Client: The target is an archaeal sulfurtransferase of the TusA family: MKEHNDELDCSGMNCPLPILKTKMKIDTMDNGDVLRVIATDPGACNDMPAWTSRVGHELVESCEEGDKFVFYIRKGE

The starting antibody Fv is: VH: QVQLVQSGAEVKKPGASVKVSCKAFGYTFTEYGLHWVRQAPGQGLEWVGWINPKKGRTNYAQKFQGRVTMTRDTSISTAYMELSRLRSDDTAVYYCARTDPDLFAIAIWGQGTMVTVSS VL: DIQMTQSPSSVSASVGDRVTIACRASESTLGLFNWYQQRPGKAPQLLIYAGSILASGVPSRFSGSGSGTDFTLTINSLQPEDFATYYCQQLFGKPRTFGGGTKLEIK

A model of the two together, with the target as the first chain:
């Protein structure tokens, strides 16, 4: 498990809810903080990189852990 | 109950500034983002910007960059929007509105503040 | 900025009618898309979020659909309280932008 400042569990949610919930959570965080996001919908694997790139966040790492997808996102300015 | 209460109507001349207040009730002010949205008479909704009350961080629509300032006073649970160098097309109702992270949307709206800019 | 095109700008309809309102974004929104209802003299209210999910207390005659750039709001069997203005909103990009609105008037 990589270092992170906060965590968000989106297991069982279908897209776009993991992205939307991630957006709402990141809006409360400080610049440079890292959010660990857990998702089960494979659509998040395409959507999370697309969204973070568009709005200026950094996708530090993404990985699969069993049946789950895990994203480490650093809040941009 | 959750409520946003805004300051009263303002009449201003072109070139002046206006500062609208938005006082929050019934929730922890610092835990939810606040949006400002305006609506010119007979027209649609226009997003002006957003503030994180905990950190004071802001994000403004490009159209308002350089003319709008959003602040807050956490000790009185109040947010402010100041718009400078007013012109007649700034005449609008200005709403403050709170996000709801469980609804992933702007869900709680103030009553609105009419700002009229006329010579 | 993401441009939002909402159509029609107005529609006249009768109680009991079915009405469809369309909204198109200039870029994919990945379903980060909401609908609001605004009754005359009132602040807007959330109707649908995430493209298709009804907000609490919203009657089932309302539905949202679509993906990517094209979204629709459908109202089945219009009721008198449904005569209002409807706005779409995208949340994908910065800034968040609204469609121009659709005024639903009684015929």
């Amino acid at each position: 498990m990589k270092e992170h400042n906060d965590e968000l569990d989106c297991s069982g949610m279908n897209c776009p809810l993991p992205i939307l919930k991630t957006k709402m959570k990141i809006d409360t965080m400080d610049n440079g903080d890292v959010l660990r996001v857990i998702a089960t919908d494979p659509g998040a694997c395409n959507d999370m990189p697309a969204w973070t790139s568009r709005v200026g966040h950094e996708l530090v790492e993404s990985c699969e852990e069993g049946d789950k997808f895990v994203f480490y996102i650093r809040k941009g300015e | 109950q959750v409520q946003l209460v805004q300051s009263g109507a303002e009449v201003k001349k072109p070139g002046a500034s206006v500062k609208v207040s938005c006082k929050a009730f019934g929730y922890t002010f610092t835990e939810y983002g606040l949006h400002w949205v305006r609506q010119a008479p007979g027209q649609g909704l226009e997003w002006v910007g957003w503030i994180n009350p905990k950190k004071g961080r802001t994000n403004y629509a490009q159209k308002f960059q350089g003319r709008v300032t959003m602040t807050r006073d956490t000790s009185i649970s109040t947010a402010y929007m100041e718009l400078s160098r007013l012109r007649s097309d700034d005449t609008a109702v200005y709403y403050c509105a709170r996000t709801d992270p469980d609804l992933f949307a702007i869900a709680i709206w103030g009553q609105g503040t009419m700002v009229t800019v006329s010579s | 900025d993401i441009q939002m095109t909402q159509s029609p700008s107005s529609v006249s309809a009768s109680v009991g009618d079915r009405v469809t309102i369309a909204c198109r974004a200039s870029e994919s929104t990945l379903g980060l898309f909401n609908w609001y209802q605004q009754r005359p003299g009132k602040a807007p209210q959330l109707l649908i979020y995430a493209g298709s999910i009804l907000a609490s207390g919203v009657p089932s005659r309302f539905s949202g659909s679509g993906s990517g750039t094209d979204f629709t709001l459908t109202i089945n069997s219009l009721q008198p309280e449904d005569f209002a203005t409807y706005y779409c909103q995208q949340l994908f990009g910065k800034p968040r932008t609204f469609g121009g609105g659709t005024k639903l008037e009684i015929k």

Consultant: Every structure and binding outcome here is a computed prediction, not a measurement.

Client: Numbering sequentially along each chain, what comes of heavy-chain Arg57 to Lys with light-chain Gly31 to Lys?

Consultant: Arg57 sits near the similarly charged target Lys75, and Gly31 grazes target Pro16. By the model, this mutant is more likely to bind, and it becomes the incumbent. Heavy-chain Lys57 hydrogen-bonds to target Asn31, while light-chain Lys31 and Leu91 rest against target Pro16 and Leu20, respectively. Less repulsion or added packing could explain the gain.

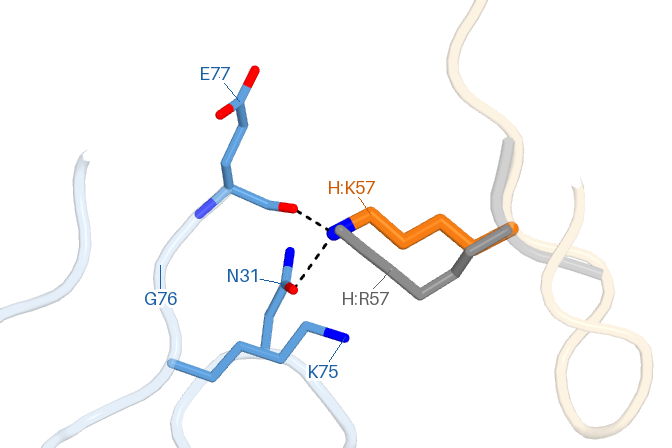
Heavy-chain Arg57 to Lys near target Asn31, Lys75 and Glu77, with the old side chain gray, the new one orange and target residues blue. Only one of the repeated predictions is pictured each time, with dashes for its possible hydrogen bonds; a bond that most other predictions lack is treated as absent in the text.

Client: What about light-chain Leu30 to Tyr?

Consultant: This CDR-L1 leucine lies against target Asp47. The model makes the mutant far less likely to bind. It has no reliable placement on the target, so I can only suggest that the ring is too bulky here.

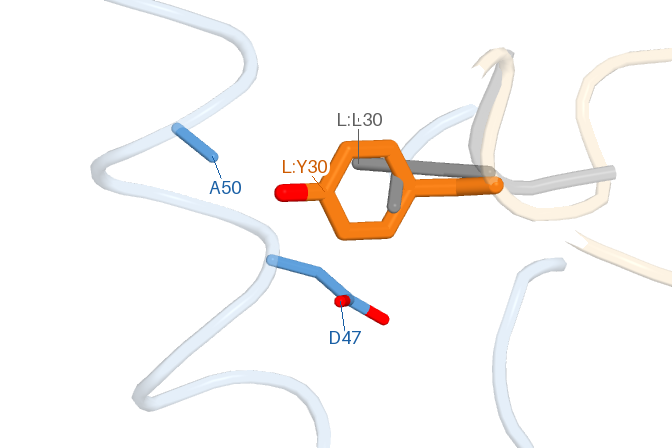
Light-chain Leu30 to Tyr beside target Asp47 and Ala50.

Client: And heavy-chain Thr99 to Phe?

Consultant: Thr99, in CDR-H3, contacts target Met24. Binding becomes much less likely in the model, and no dependable complex emerges. A large ring at the base of the loop may disturb its shape.

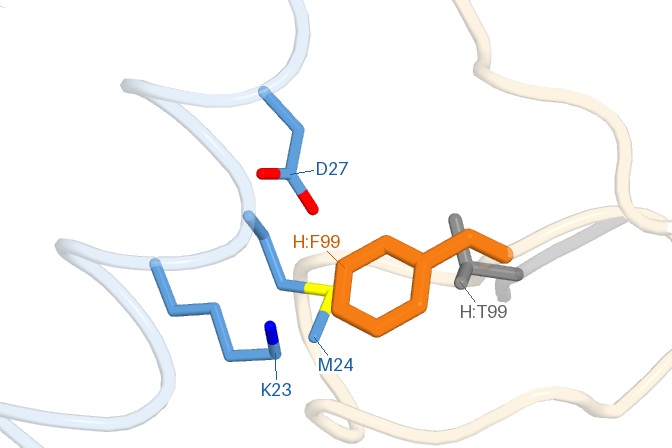
Heavy-chain Thr99 to Phe, overlaid on the earlier design's pose, near target Lys23, Met24 and Asp27.

Client: How does heavy-chain Glu31 to Ser fare with light-chain Leu91 to Pro and Lys94 to Leu?

Consultant: Glu31 has no lasting target contact. In CDR-L3, Leu91 touches target Leu20 and Lys23, while Lys94 meets target Val55 and forms a salt bridge with target Glu77. The combination is far less likely to bind, by the model, and its pose is uncertain. Proline might distort the loop, or the salt bridge might be missed, but these effects can't be separated.

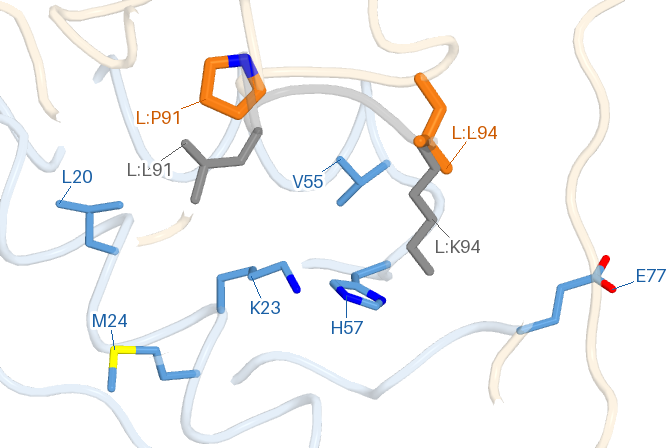
Light-chain Leu91 to Pro and Lys94 to Leu, with target Leu20, Lys23, Val55 and Glu77.

Client: What does light-chain Phe92 to Arg do?

Consultant: Phe92 lies against target Trp51 and Arg54, with a backbone hydrogen bond to that tryptophan. The modelled likelihood of binding drops sharply. The new contacts are unresolved, but trading aromatic packing for a positive charge beside an arginine is plausibly costly.

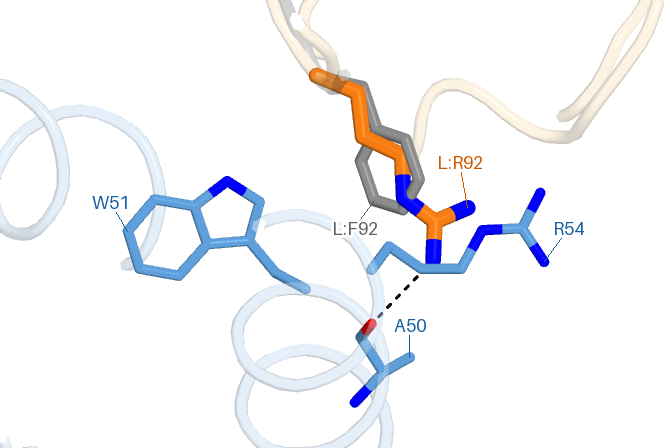
Light-chain Phe92 to Arg among target Ala50, Trp51 and Arg54.

Client: How about light-chain Leu30 to Ile?

Consultant: The leucine's partner is still target Asp47. The model finds this mutant more likely to bind, making it the incumbent. Ile30 keeps that contact, light-chain Leu32 gains target Pro16, and light-chain Phe92 gains target Ala50. A compact, differently branched side chain may let its neighbors settle closer, where tyrosine may crowd them.

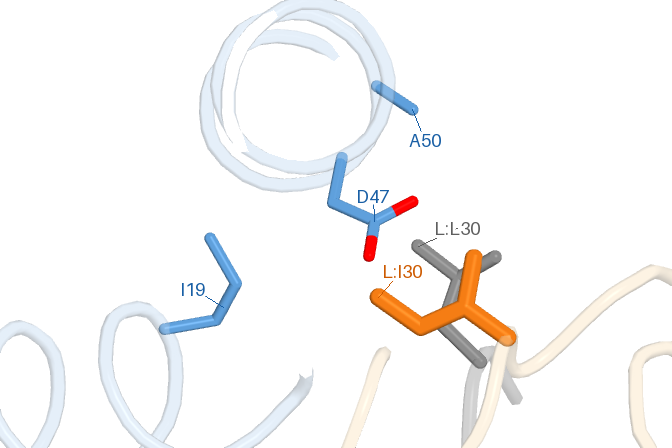
Light-chain Leu30 to Ile near target Ile19, Asp47 and Ala50.

Client: And light-chain Leu91 to Asn?

Consultant: Leu91 touches target Leu20 and Lys23. By the model, binding is about as likely as before, so the incumbent stays. Asn91 keeps only the lysine contact, suggesting that hydrophobic packing from this position is dispensable.

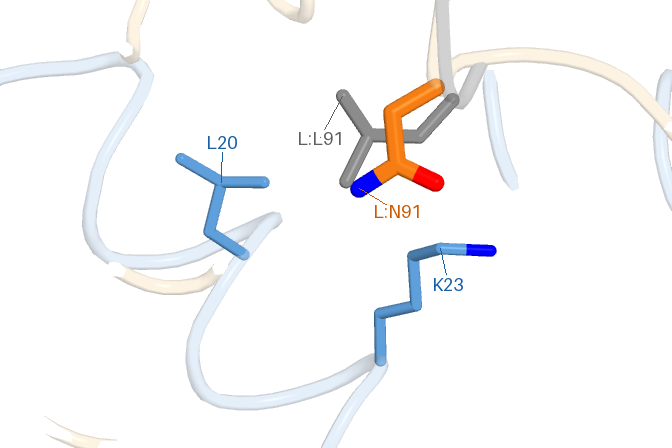
Light-chain Leu91 to Asn beside target Leu20 and Lys23.

Client: What happens with heavy-chain Asn52 to Ile?

Consultant: Asn52, in CDR-H2, only brushes target Thr28. The mutant comes out of the model much less likely to bind, without a trustworthy pose. So slight a contact doesn't explain the loss, though the asparagine may support its own loop.

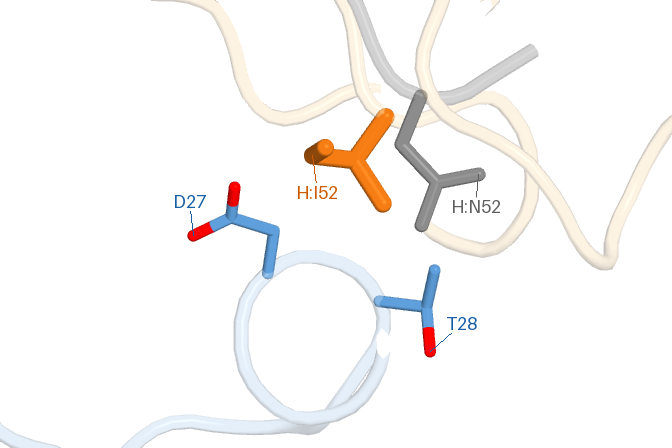
Heavy-chain Asn52 to Ile near target Asp27 and Thr28.

Client: What of heavy-chain Pro101 to Asp and Phe104 to Asp, plus light-chain Phe33 to Leu?

Consultant: In CDR-H3, Pro101 skims target Met24, and Phe104 covers target Leu17, Leu20, Lys21 and Met24. Phe33 has no persistent target contact. This mutant is more likely to bind, by the model, and all three edits enter the incumbent.

Asp104 forms a salt bridge with target Lys23 and still touches Met24, although the negative target Asp27 is close. Heavy-chain Leu103 takes over target Leu17 and Leu20, and heavy-chain Asp102 gains a backbone hydrogen bond to target Lys21, while light-chain Ile53 loses target Leu17. The other two edited sites engage the target no more than before. An acidic loop may suit these lysines, but no single edit can take the credit.

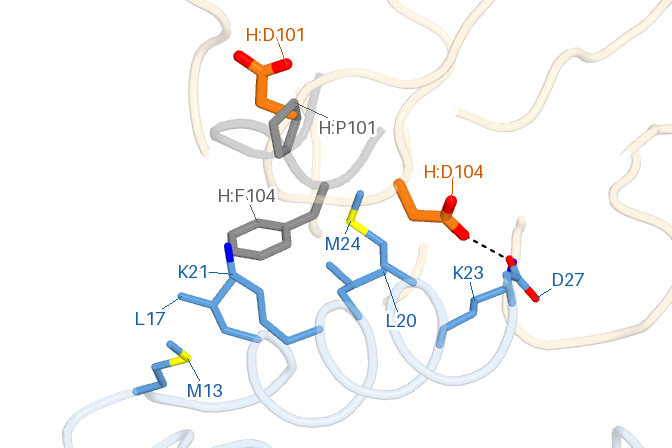
Heavy-chain Pro101 to Asp and Phe104 to Asp, with target Leu20, Lys21, Lys23, Met24 and Asp27.

Client: How do heavy-chain Lys57 to Leu and Asp102 to Asn fare with light-chain Phe92 to Leu?

Consultant: In the incumbent, Lys57 and Asp102 form salt bridges with target Glu77 and Lys21, respectively, and Phe92 contacts target Ala50, Trp51 and Arg54. The model rates binding far less likely. Leu57 makes only glancing contacts, Asn102 hydrogen-bonds to target Lys21, and Leu92 retains only target Arg54. Light-chain Ile30 also shifts from target Asp47 to Trp51. The lost charge pairs and aromatic packing could each contribute.

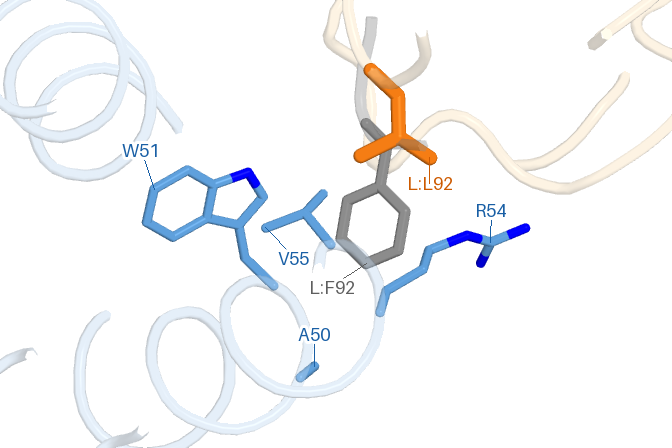
Light-chain Phe92 to Leu among target Ala50, Trp51, Arg54 and Val55.

Client: And heavy-chain Thr99 to Leu?

Consultant: Thr99 now has no stable target contact. The modelled chance of binding is essentially unchanged, and the edit isn't kept. Leu99 also stays off the target. Light-chain packing gains on target Pro16, Leu17 and Ile19 may offset CDR-H3 losses at target Leu20, Lys21 and Lys23.

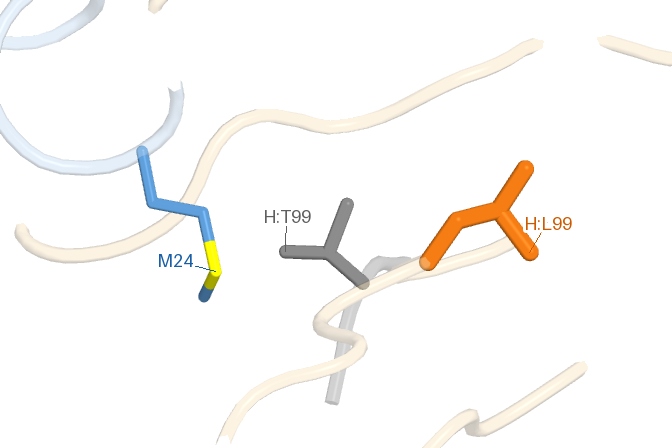
Heavy-chain Thr99 to Leu near target Met24.

Client: What about heavy-chain Asp102 to Glu and Leu103 to Asn, with light-chain Leu91 to Gly?

Consultant: Asp102 pairs with target Lys21, Leu103 touches target Leu17 and Leu20, and Leu91 also meets Leu20. The mutant is about equally likely to bind, by the model, so the incumbent holds. Glu102 keeps the backbone hydrogen bond but not the salt bridge, and Asn103 hardly reaches the target. Gly91 adds a backbone hydrogen bond to target Lys23, and light-chain Tyr49 picks up target Leu20, so gains and losses may cancel.

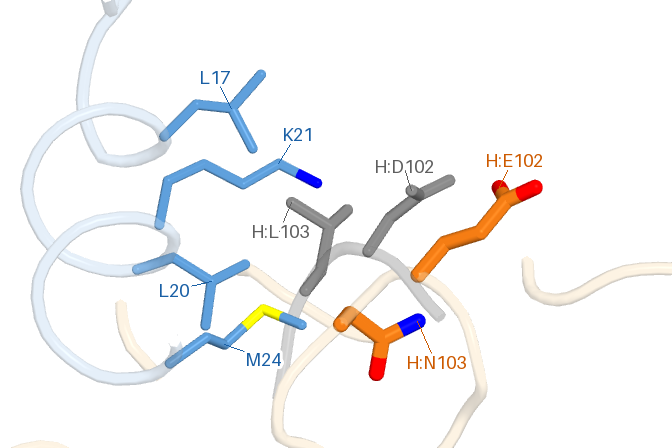
Heavy-chain Asp102 to Glu and Leu103 to Asn, with target Leu17, Leu20, Lys21 and Met24.

Client: What follows from light-chain Lys94 to Thr?

Consultant: Lys94 leans on target Val55 and hydrogen-bonds to the backbone of target Glu77. Binding is much less likely, according to the model. Thr94 holds neither contact, light-chain Phe92 loses target Ala50 and its hydrogen bond to Trp51, and light-chain Leu32 loses target Ile19. Lysine's reach and charged tip may steady this whole region.

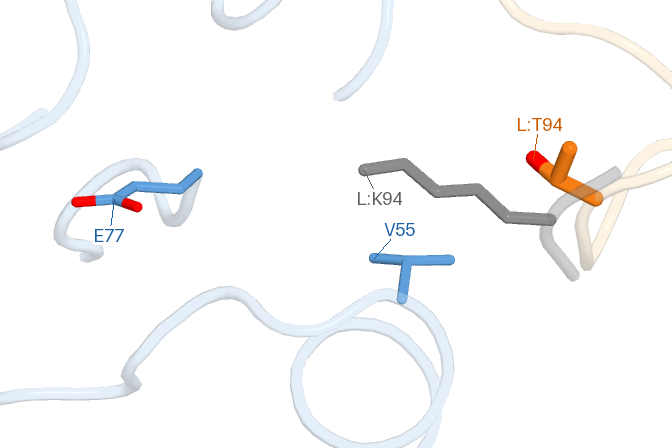
Light-chain Lys94 to Thr beside target Val55 and Glu77.

Client: And light-chain Arg96 to Phe?

Consultant: Arg96, in CDR-L3, sits near another positive charge, target Lys23. The model judges the mutant far less likely to bind. Phe96 rests against that lysine, but light-chain Leu32, Leu91 and Phe92 lose target Ile19, Leu20 and Ala50, respectively. The ring may disrupt neighboring packing enough to outweigh any relief from repulsion.

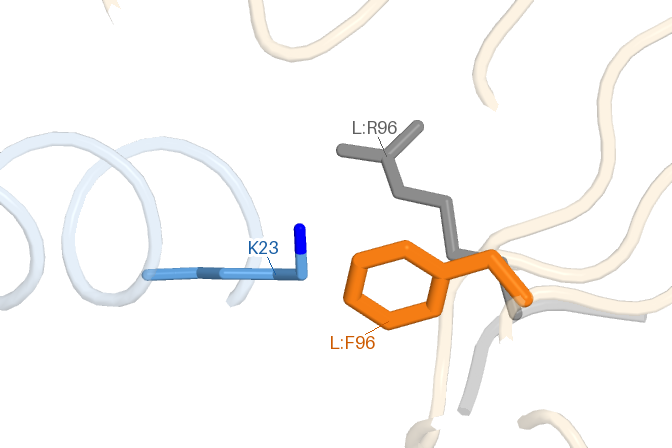
Light-chain Arg96 to Phe beside target Lys23.

Client: What does heavy-chain Leu103 to Asn do alone?

Consultant: Leu103 lies across target Leu17 and Leu20. By the model, the mutant is more likely to bind, and it takes over as incumbent. Asn103 just grazes target Leu20 and Met24, light-chain Ile53 regains target Leu17, and light-chain Leu91 loses target Leu20. These contacts don't clearly explain the gain. The two edits that accompanied this one earlier apparently cancel its benefit.

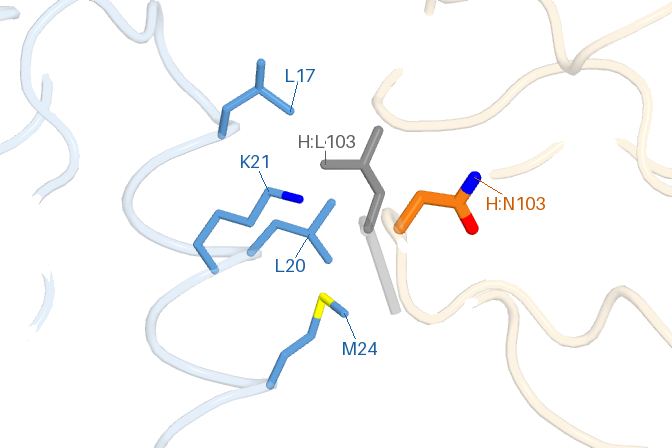
Heavy-chain Leu103 to Asn near target Leu17, Leu20, Lys21 and Met24.

Client: How about heavy-chain Asn52 to Gln and Asp104 to Pro, with light-chain Lys31 to Thr?

Consultant: Asn52 brushes target Asp27, Asp104 pairs with target Lys23 and touches Met24, and Lys31 meets target Pro16. The model makes this mutant less likely to bind. Gln52 remains peripheral, Thr31 keeps its contact, and Pro104 lies against target Leu20 and Lys23 without a salt bridge. Losing that charge pair is a plausible cause, though the edit isn't isolated.

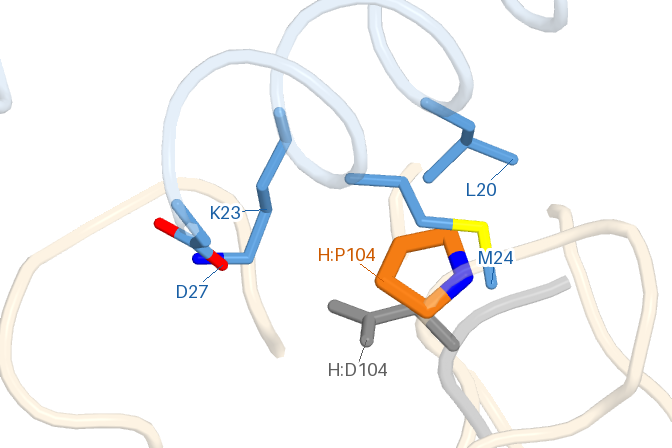
Heavy-chain Asp104 to Pro among target Leu20, Lys23, Met24 and Asp27.

Client: Which design is best overall?

Consultant: The incumbent, which by the model is far more likely to bind than the start. It carries heavy-chain Arg57 to Lys, Pro101 to Asp, Leu103 to Asn and Phe104 to Asp, with light-chain Leu30 to Ile, Gly31 to Lys and Phe33 to Leu. Its interface is confidently predicted, and its sequence is: VH: QVQLVQSGAEVKKPGASVKVSCKAFGYTFTEYGLHWVRQAPGQGLEWVGWINPKKGKTNYAQKFQGRVTMTRDTSISTAYMELSRLRSDDTAVYYCARTDDDNDAIAIWGQGTMVTVSS VL: DIQMTQSPSSVSASVGDRVTIACRASESTIKLLNWYQQRPGKAPQLLIYAGSILASGVPSRFSGSGSGTDFTLTINSLQPEDFATYYCQQLFGKPRTFGGGTKLEIK

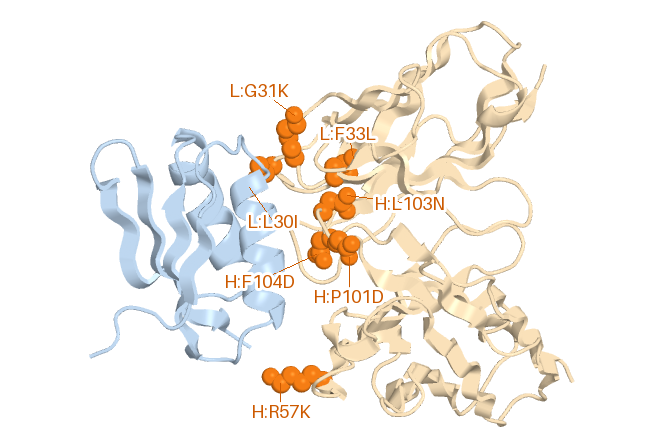
The whole final complex, with the target pale blue, the binder pale orange and side chains that differ from the start as orange spheres.

Client: So what does this target want from a binder?

Consultant: The predictions favor light-chain packing around target Pro16, Leu17, Ile19 and Leu20, supplied by Ile30, Lys31, Leu32, Ala50 and Ile53. They also favor aromatic light-chain Phe92 against target Trp51 and Arg54, and long, positive light-chain Lys94 at target Val55. Charge pairs complete the modelled interface: heavy-chain Asp104 with target Lys23, heavy-chain Lys55 with target Asp30, and light-chain Glu27 with target Arg54. The preferred CDR-H3 is polar and acidic, with Asn103 beside Asp102, which makes a backbone hydrogen bond to target Lys21.

The predictions disfavor aromatic rings at light-chain positions 30 and 96 and heavy-chain position 99. They also favor keeping heavy-chain Asn52 and light-chain Arg96, which appear to matter more than their target contacts suggest.